# Design review: a nanobody against ThiS

The starting design was a nanobody modelled against the strands and neighbouring loops of ThiS, a bacterial thiamine biosynthesis protein. Every structure and effect on binding here came from computation, not experiment.

Target: MNIKINGDPKEIKDGLTVTELLKIENVEMPDMVSVQLNDEFIDRANFSTTVLKENDKIDFLYFMGGGTFGL

Starting design: QVQLVESGGGLVQAGGSLRLSCAASGLDYKKYLAAWFRRAPGKEREFVAAILLAVGNPYYADSVKGRFTISRDHAKNTVSLQMNSLRPEDTAVYYCAATLITSRRLTDAPEDYDYWGQGTRVTVSA

Predicted structure:
């Protein structure tokens, strides 16, 4: 099935949850990521029960704390 | 139109607590990041905390982590900052701010925030 991840077209296995997608795509800091599905934020409590569908748009957002933190 | 109004500032002794409130009207909370910033005399605005209004995910500056708690109440259209274990260096004018989320970077930079309240003064005495 085809989705968009951060605006980029990607082919994925059918029936993946948001939790599974985070693992397969090796998403950085999965405990800290915020997820938009079709422009709506998904509560982290729902990641494991939210199944991706054909032509879904998913975006991963991070809080980029201070330009002074180089570490 | 978006309006932000802070309240709850005052004088408190070190080790004490205060709760700040921000009345937020005209926001589509599903699309906004809200934050608290502070400005000490002679200093630039400093990030304190942010919250994704849609889901309540909080973010904190290292200097306040574990002492301050940001929260929101959609029924009252408010964003709050619970400040515990206050120190004299927390003395500042505290500002509520908000910005529409248009990128994948959630931001602590004050220049990225579109809407600002008038500020509420917090003074922490030794």
């Amino acid at each position: 099935m085809n989705i968009k991840i951060n605006g980029d077209p990607k082919e994925i296995k059918d029936g993946l949850t948001v939790t599974e997608l985070l693992k397969i795509e090796n998403v950085e800091m999965p405990d800290m990521v915020s997820v938009q599905l079709n422009d709506e934020f998904i509560d982290r409590a729902n990641f494991s029960t939210t199944v991706l569908k054909e032509n879904d748009k998913i975006d991963f957002l991070y809080f980029m704390g201070g330009g002074t933190f180089g570490l | 139109q978006v309006q932000l109004v802070e309240s709850g500032g005052g004088l408190v002794q070190a080790g004490g607590s205060l709760r700040l409130s921000c009345a937020a009207s005209g926001l589509d909370y599903k699309k906004y990041l809200a934050a608290w910033f502070r400005r000490a005399p002679g200093k630039e605005r400093e990030f304190v905390a942010a919250i994704l209004l849609a889901v309540g995910n909080p973010y904190y500056a290292d200097s306040v982590k574990g002492r301050f708690t940001i929260s929101r109440d959609h029924a009252k259209n408010t964003v709050s900052l619970q400040m515990n274990s206050l120190r004299p260096e927390d003395t500042a004018v505290y500002y509520c701010a908000a910005t529409l989320i248009t990128s994948r970077r959630l931001t602590d930079a004050p220049e990225d925030y579109d809407y600002w309240g008038q500020g509420t003064r917090v003074t922490v005495s030794a």

Numbering is sequential along each chain, not an antibody scheme. In the binder's CDR3, R104 and L106 paired their backbones with target Y62, and L106 also with M64. Binder R104 formed a salt bridge with target D59, while binder D108 hydrogen-bonded to the backbone of target G66.

Target F41 lay against binder L52, A54, V55 and I101, and target F63 against binder F47, A50, Y59, L106 and D108. Binder N57 and Y59 hydrogen-bonded to target S34.

## Trial 1: A50S+L106Y

Given A50S+L106Y, predicted binding dropped, and the starting design stayed. Binder A50 and L106 had both rested against target F63, but the variant could not be placed reliably. Added polarity or bulk may have disturbed this hydrophobic patch.

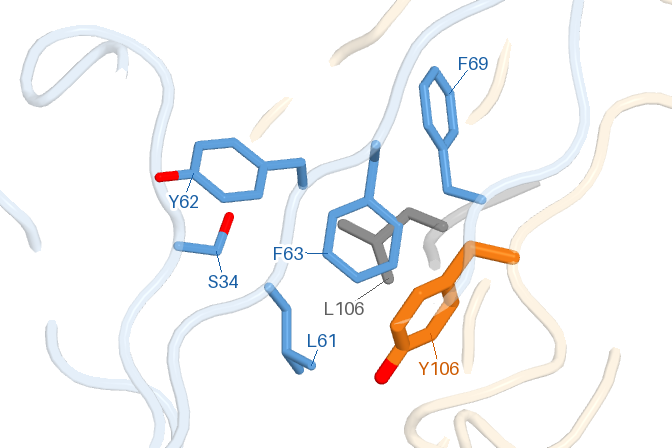
L106Y near target L61, Y62 and F63, with the old side chain gray, the new one orange and target residues blue. The close-ups each come from a single predicted structure, whose polar contacts are dashed; some don't hold up in repeat predictions, and the text doesn't count them.

## Trial 2: P58A+D108T

As I read the prediction, P58A+D108T was a large gain for binding, making this the best design so far. Binder A58 grazed target F63, where proline had made no steady contact. T108 gave up aspartate's contacts with target F63, G65 and G66 for a light touch on M64. Binder L33 replaced F47 against target F63, and binder Y59 lost its hydrogen bond. These contacts did not readily explain the gain.

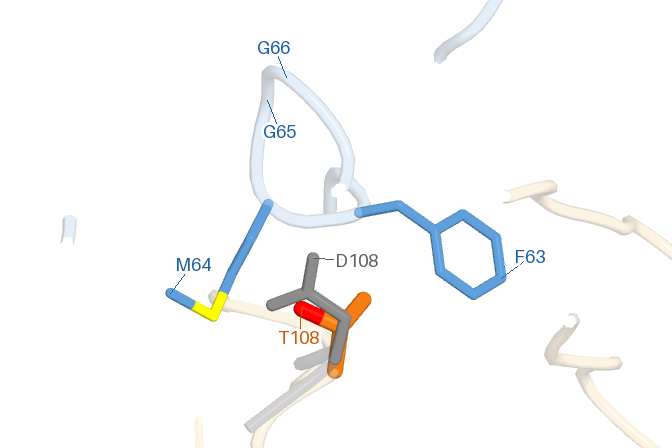
D108T beside target F63 through G66.

## Trial 3: A58T+T108D+P110A

Against the best design so far, A58T+T108D+P110A computed as strongly negative for binding and was discarded. Binder A58 and T108 had touched the target lightly, and P110 had no steady contact. No dependable complex emerged to show what went missing.

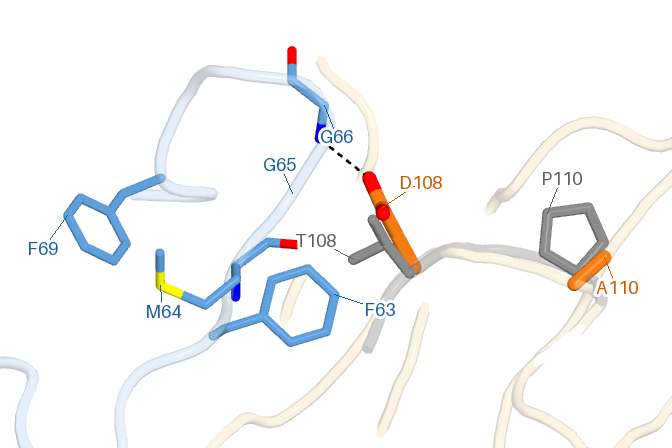
T108D+P110A with target F63 through G66 and F69.

## Trial 4: N57D

After N57D, predicted affinity was higher, and the change was kept. This CDR2 position retained its hydrogen bond to target S34 and added a salt bridge with target R44. Aspartate offers a negative charge in nearly the same shape as asparagine, which plausibly suited the nearby arginine.

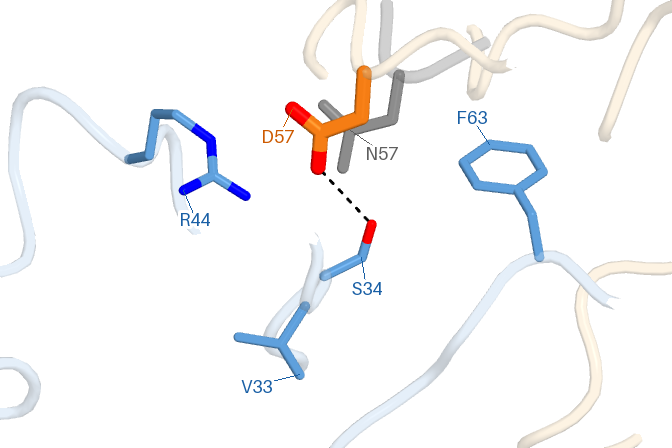
N57D with target V33, S34, R44 and F63.

## Trial 5: I101V

Modelled affinity with I101V was compromised, so isoleucine stayed. Binder I101 had sat against target F41, whereas valine only brushed F41 and L61. Losing a carbon probably loosened the packing, despite a new contact between binder V55 and target I42.

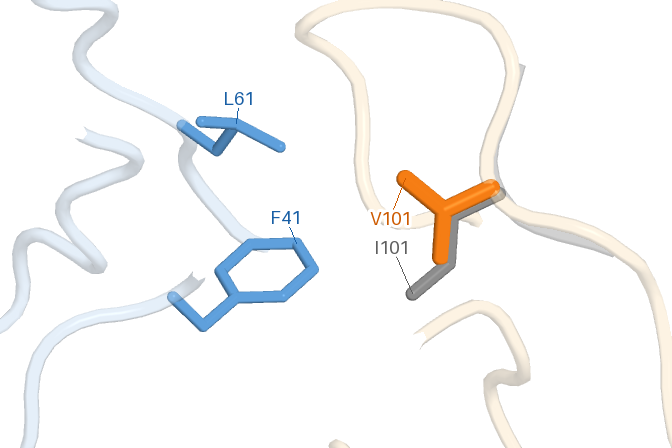
I101V beside target F41 and L61.

## Trial 6: A58F

With A58F, predicted binding fell, and alanine was retained. The ring only skimmed target F63, as alanine had. Elsewhere, binder Y59 lost target M32 and binder R104 gained target F60, suggesting that the bulk shifted the interface without adding useful packing of its own.

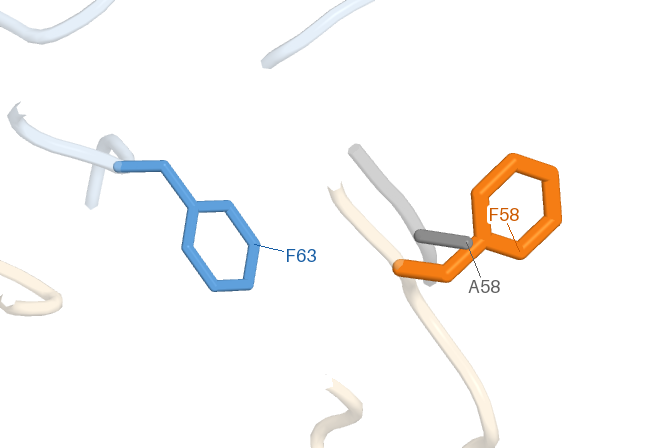
A58F beside target F63.

## Trial 7: K30R+A58T+T108D

I read K30R+A58T+T108D as a large predicted loss, and it was dropped. The variant had no trustworthy placement. In the best design so far, binder K30 and A58 made only glancing contacts, but T108 by now hydrogen-bonded to the backbone of target M64 and G65. That made T108D a suspect, though it was not isolated.

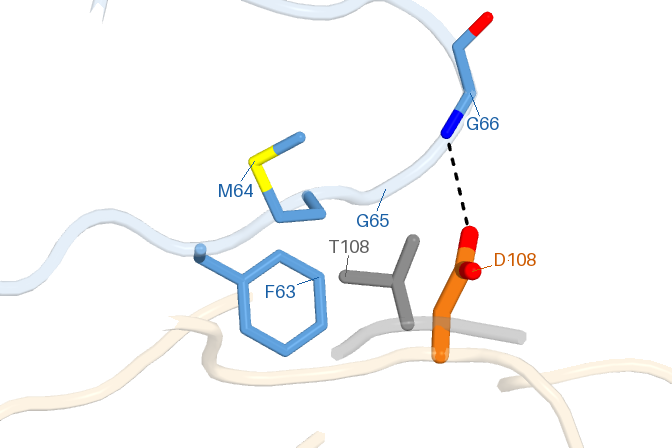
T108D near target F63 through G66.

## Trial 8: A58W+L106F

The computed outcome for A58W+L106F was strongly negative, and neither change was kept. Binder A58 had been marginal to the interface, while L106 had lain along target L61, Y62 and F63. Two larger aromatics may have crowded F63, but the modelled complex was too uncertain to tell.

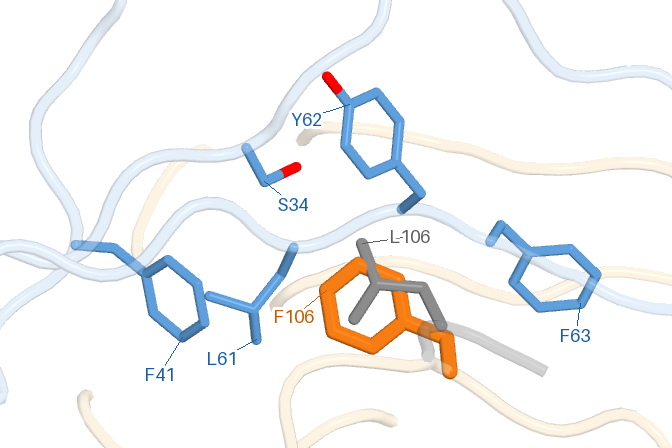
L106F among target S34, F41, L61, Y62 and F63.

## Trial 9: A58P+T108D

After A58P+T108D, expected affinity was far lower, so A58 and T108 stayed. Restoring these two starting residues left no reliable arrangement, where binder T108 had gripped target M64 and G65. This agreed with trial 2, again without separating the two positions.

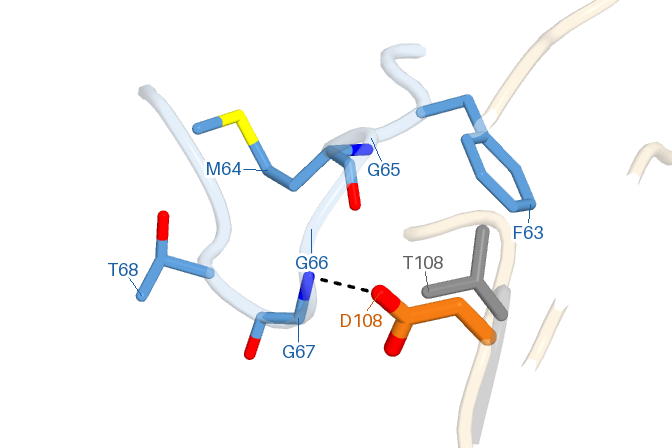
T108D alongside target F63 through T68.

## Trial 10: Y59N+R105V+D114S

Predicted affinity for Y59N+R105V+D114S was improved, and all three changes were carried forward. Binder N59 kept tyrosine's contact with target F63 but not M32. V105 met target M64 as arginine had, and position 114 remained without steady contact. Binder V55 also gained target I42. Valine favors extended backbones and may have suited its place between the backbone-paired R104 and L106, though this trial could not assign credit.

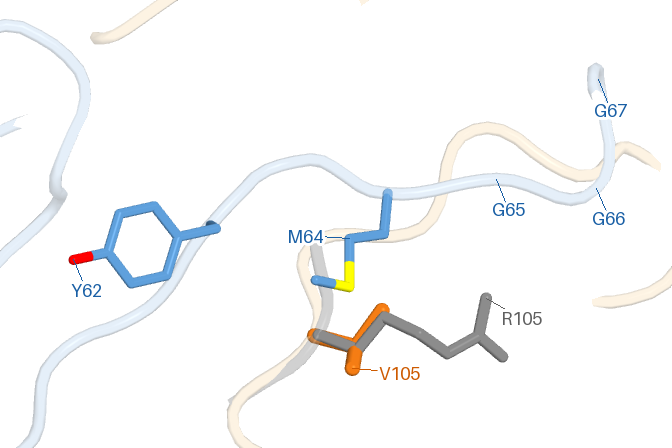
R105V with target Y62 and M64 through G67.

## Trial 11: N59W+R104H+T107M

Given N59W+R104H+T107M, modelled binding dropped sharply, and the set was rejected. Binder N59 had contacted target F63, T107 had grazed target M64, and R104 had paired with target D59. Shorter, mostly neutral histidine would struggle to keep that salt bridge, but with no credible placement this remained an inference.

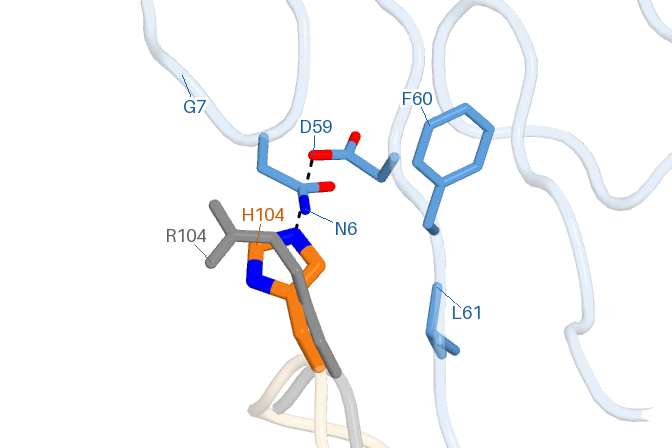
R104H near target N6, D59 and L61.

## Trial 12: D112G

To my eye, D112G was a non-event for predicted binding, and it was not adopted. Neither residue at this CDR3 position made steady contact with the target, consistent with a roughly level result.

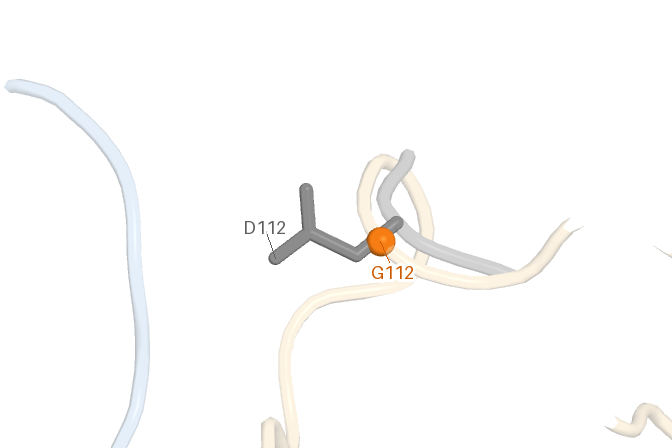
D112G, with no target residue close enough to draw.

## Trial 13: T108F

Compared with the best design so far, T108F computed as strongly negative, and threonine stayed. Phenylalanine lay against target F63, M64 and G65 but lost threonine's hydrogen bonds to the M64 and G65 backbone. Binder V55 also lost target I42. Hydrophobic contact apparently could not replace those bonds.

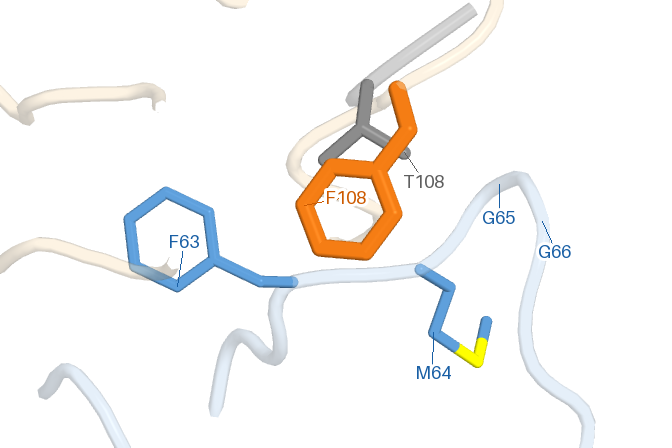
T108F beside target F63 through G66.

## Trial 14: D57N+T108F

After D57N+T108F, predicted affinity was far lower, and the pair was discarded. Binder N57 preserved the hydrogen bond to target S34, while F108 again lacked the backbone bonds. Given trial 13, T108F alone could have accounted for the loss.

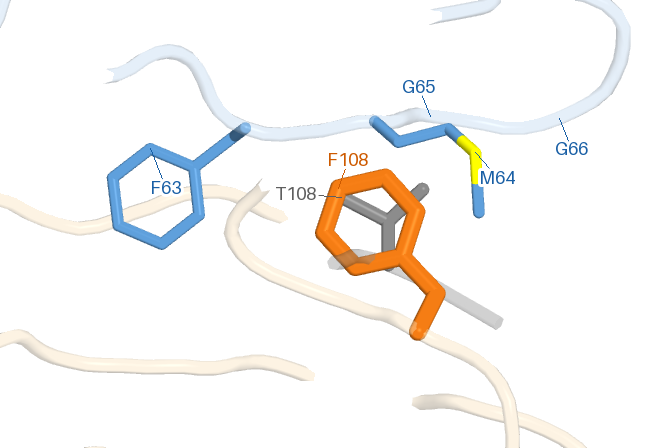
T108F with target F63, M64, G65 and G66.

## Trial 15: L33F+S103F+T107Q

Expected affinity for L33F+S103F+T107Q was badly compromised, and none was kept. Binder L33 had rested on target F63, while S103 and T107 had lightly touched target L61 and M64, respectively. All three grew, so crowding was plausible, but no convincing complex was available to confirm it.

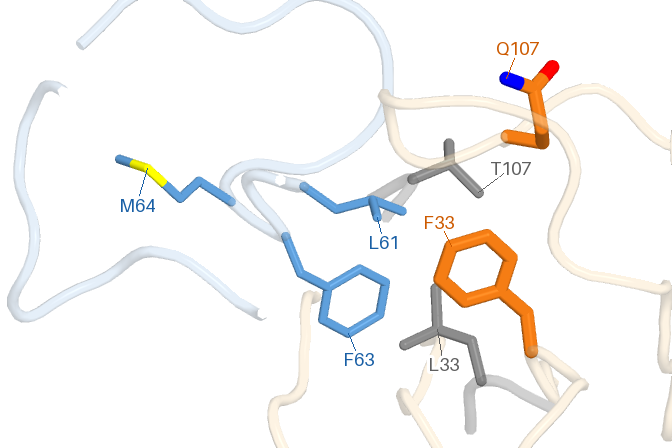
L33F+T107Q around target L61, F63 and M64.

## Trial 16: N59Y

With N59Y, predicted binding fell, and asparagine stayed. Tyrosine reached target M64 and G65 as well as F63, and binder D57 regained a salt bridge to target R44 that had lapsed. However, binder T108 lost its backbone pairing with target M64, and binder V55 lost target I42. The larger ring may have displaced more valuable contacts than it added.

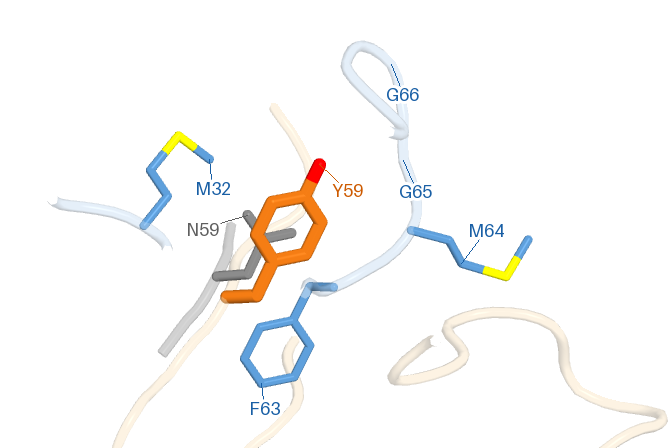
N59Y near target M32 and F63 through G66.

## The resulting design and what ThiS wants

The overall best came from trial 10 and carried N57D+P58A+Y59N+R105V+D108T+D114S. It was predicted to bind far better than the start, with a confidently modelled interface.

Final design: QVQLVESGGGLVQAGGSLRLSCAASGLDYKKYLAAWFRRAPGKEREFVAAILLAVGDANYADSVKGRFTISRDHAKNTVSLQMNSLRPEDTAVYYCAATLITSRVLTTAPEDYSYWGQGTRVTVSA

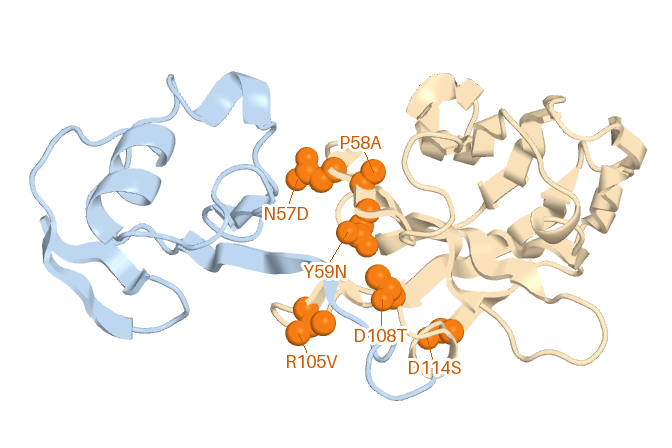
The whole final complex, with the target pale blue, the binder pale orange and side chains that differ from the start as orange spheres.

The predictions favored a CDR3 that paired its backbone with target Y62 and M64. On the binder, that meant arginine at 104 reaching target D59, leucine at 106 against target L61 through F63, and threonine at 108 bonding to the target backbone.

They also favored aliphatic cover for the two target rings: binder L52, A54, V55 and I101 on F41, and binder L33 and A50 on F63. In CDR2, the preferred residues were aspartate at 57 near target S34 and R44, alanine at 58, and asparagine over tyrosine at 59.

They disfavored shortening binder I101 and placing phenylalanine at 58 or 108. Returning to aspartate at 108, replacing R104 or putting aromatics at 33 or 106 also fared poorly, although these were tested only alongside other changes.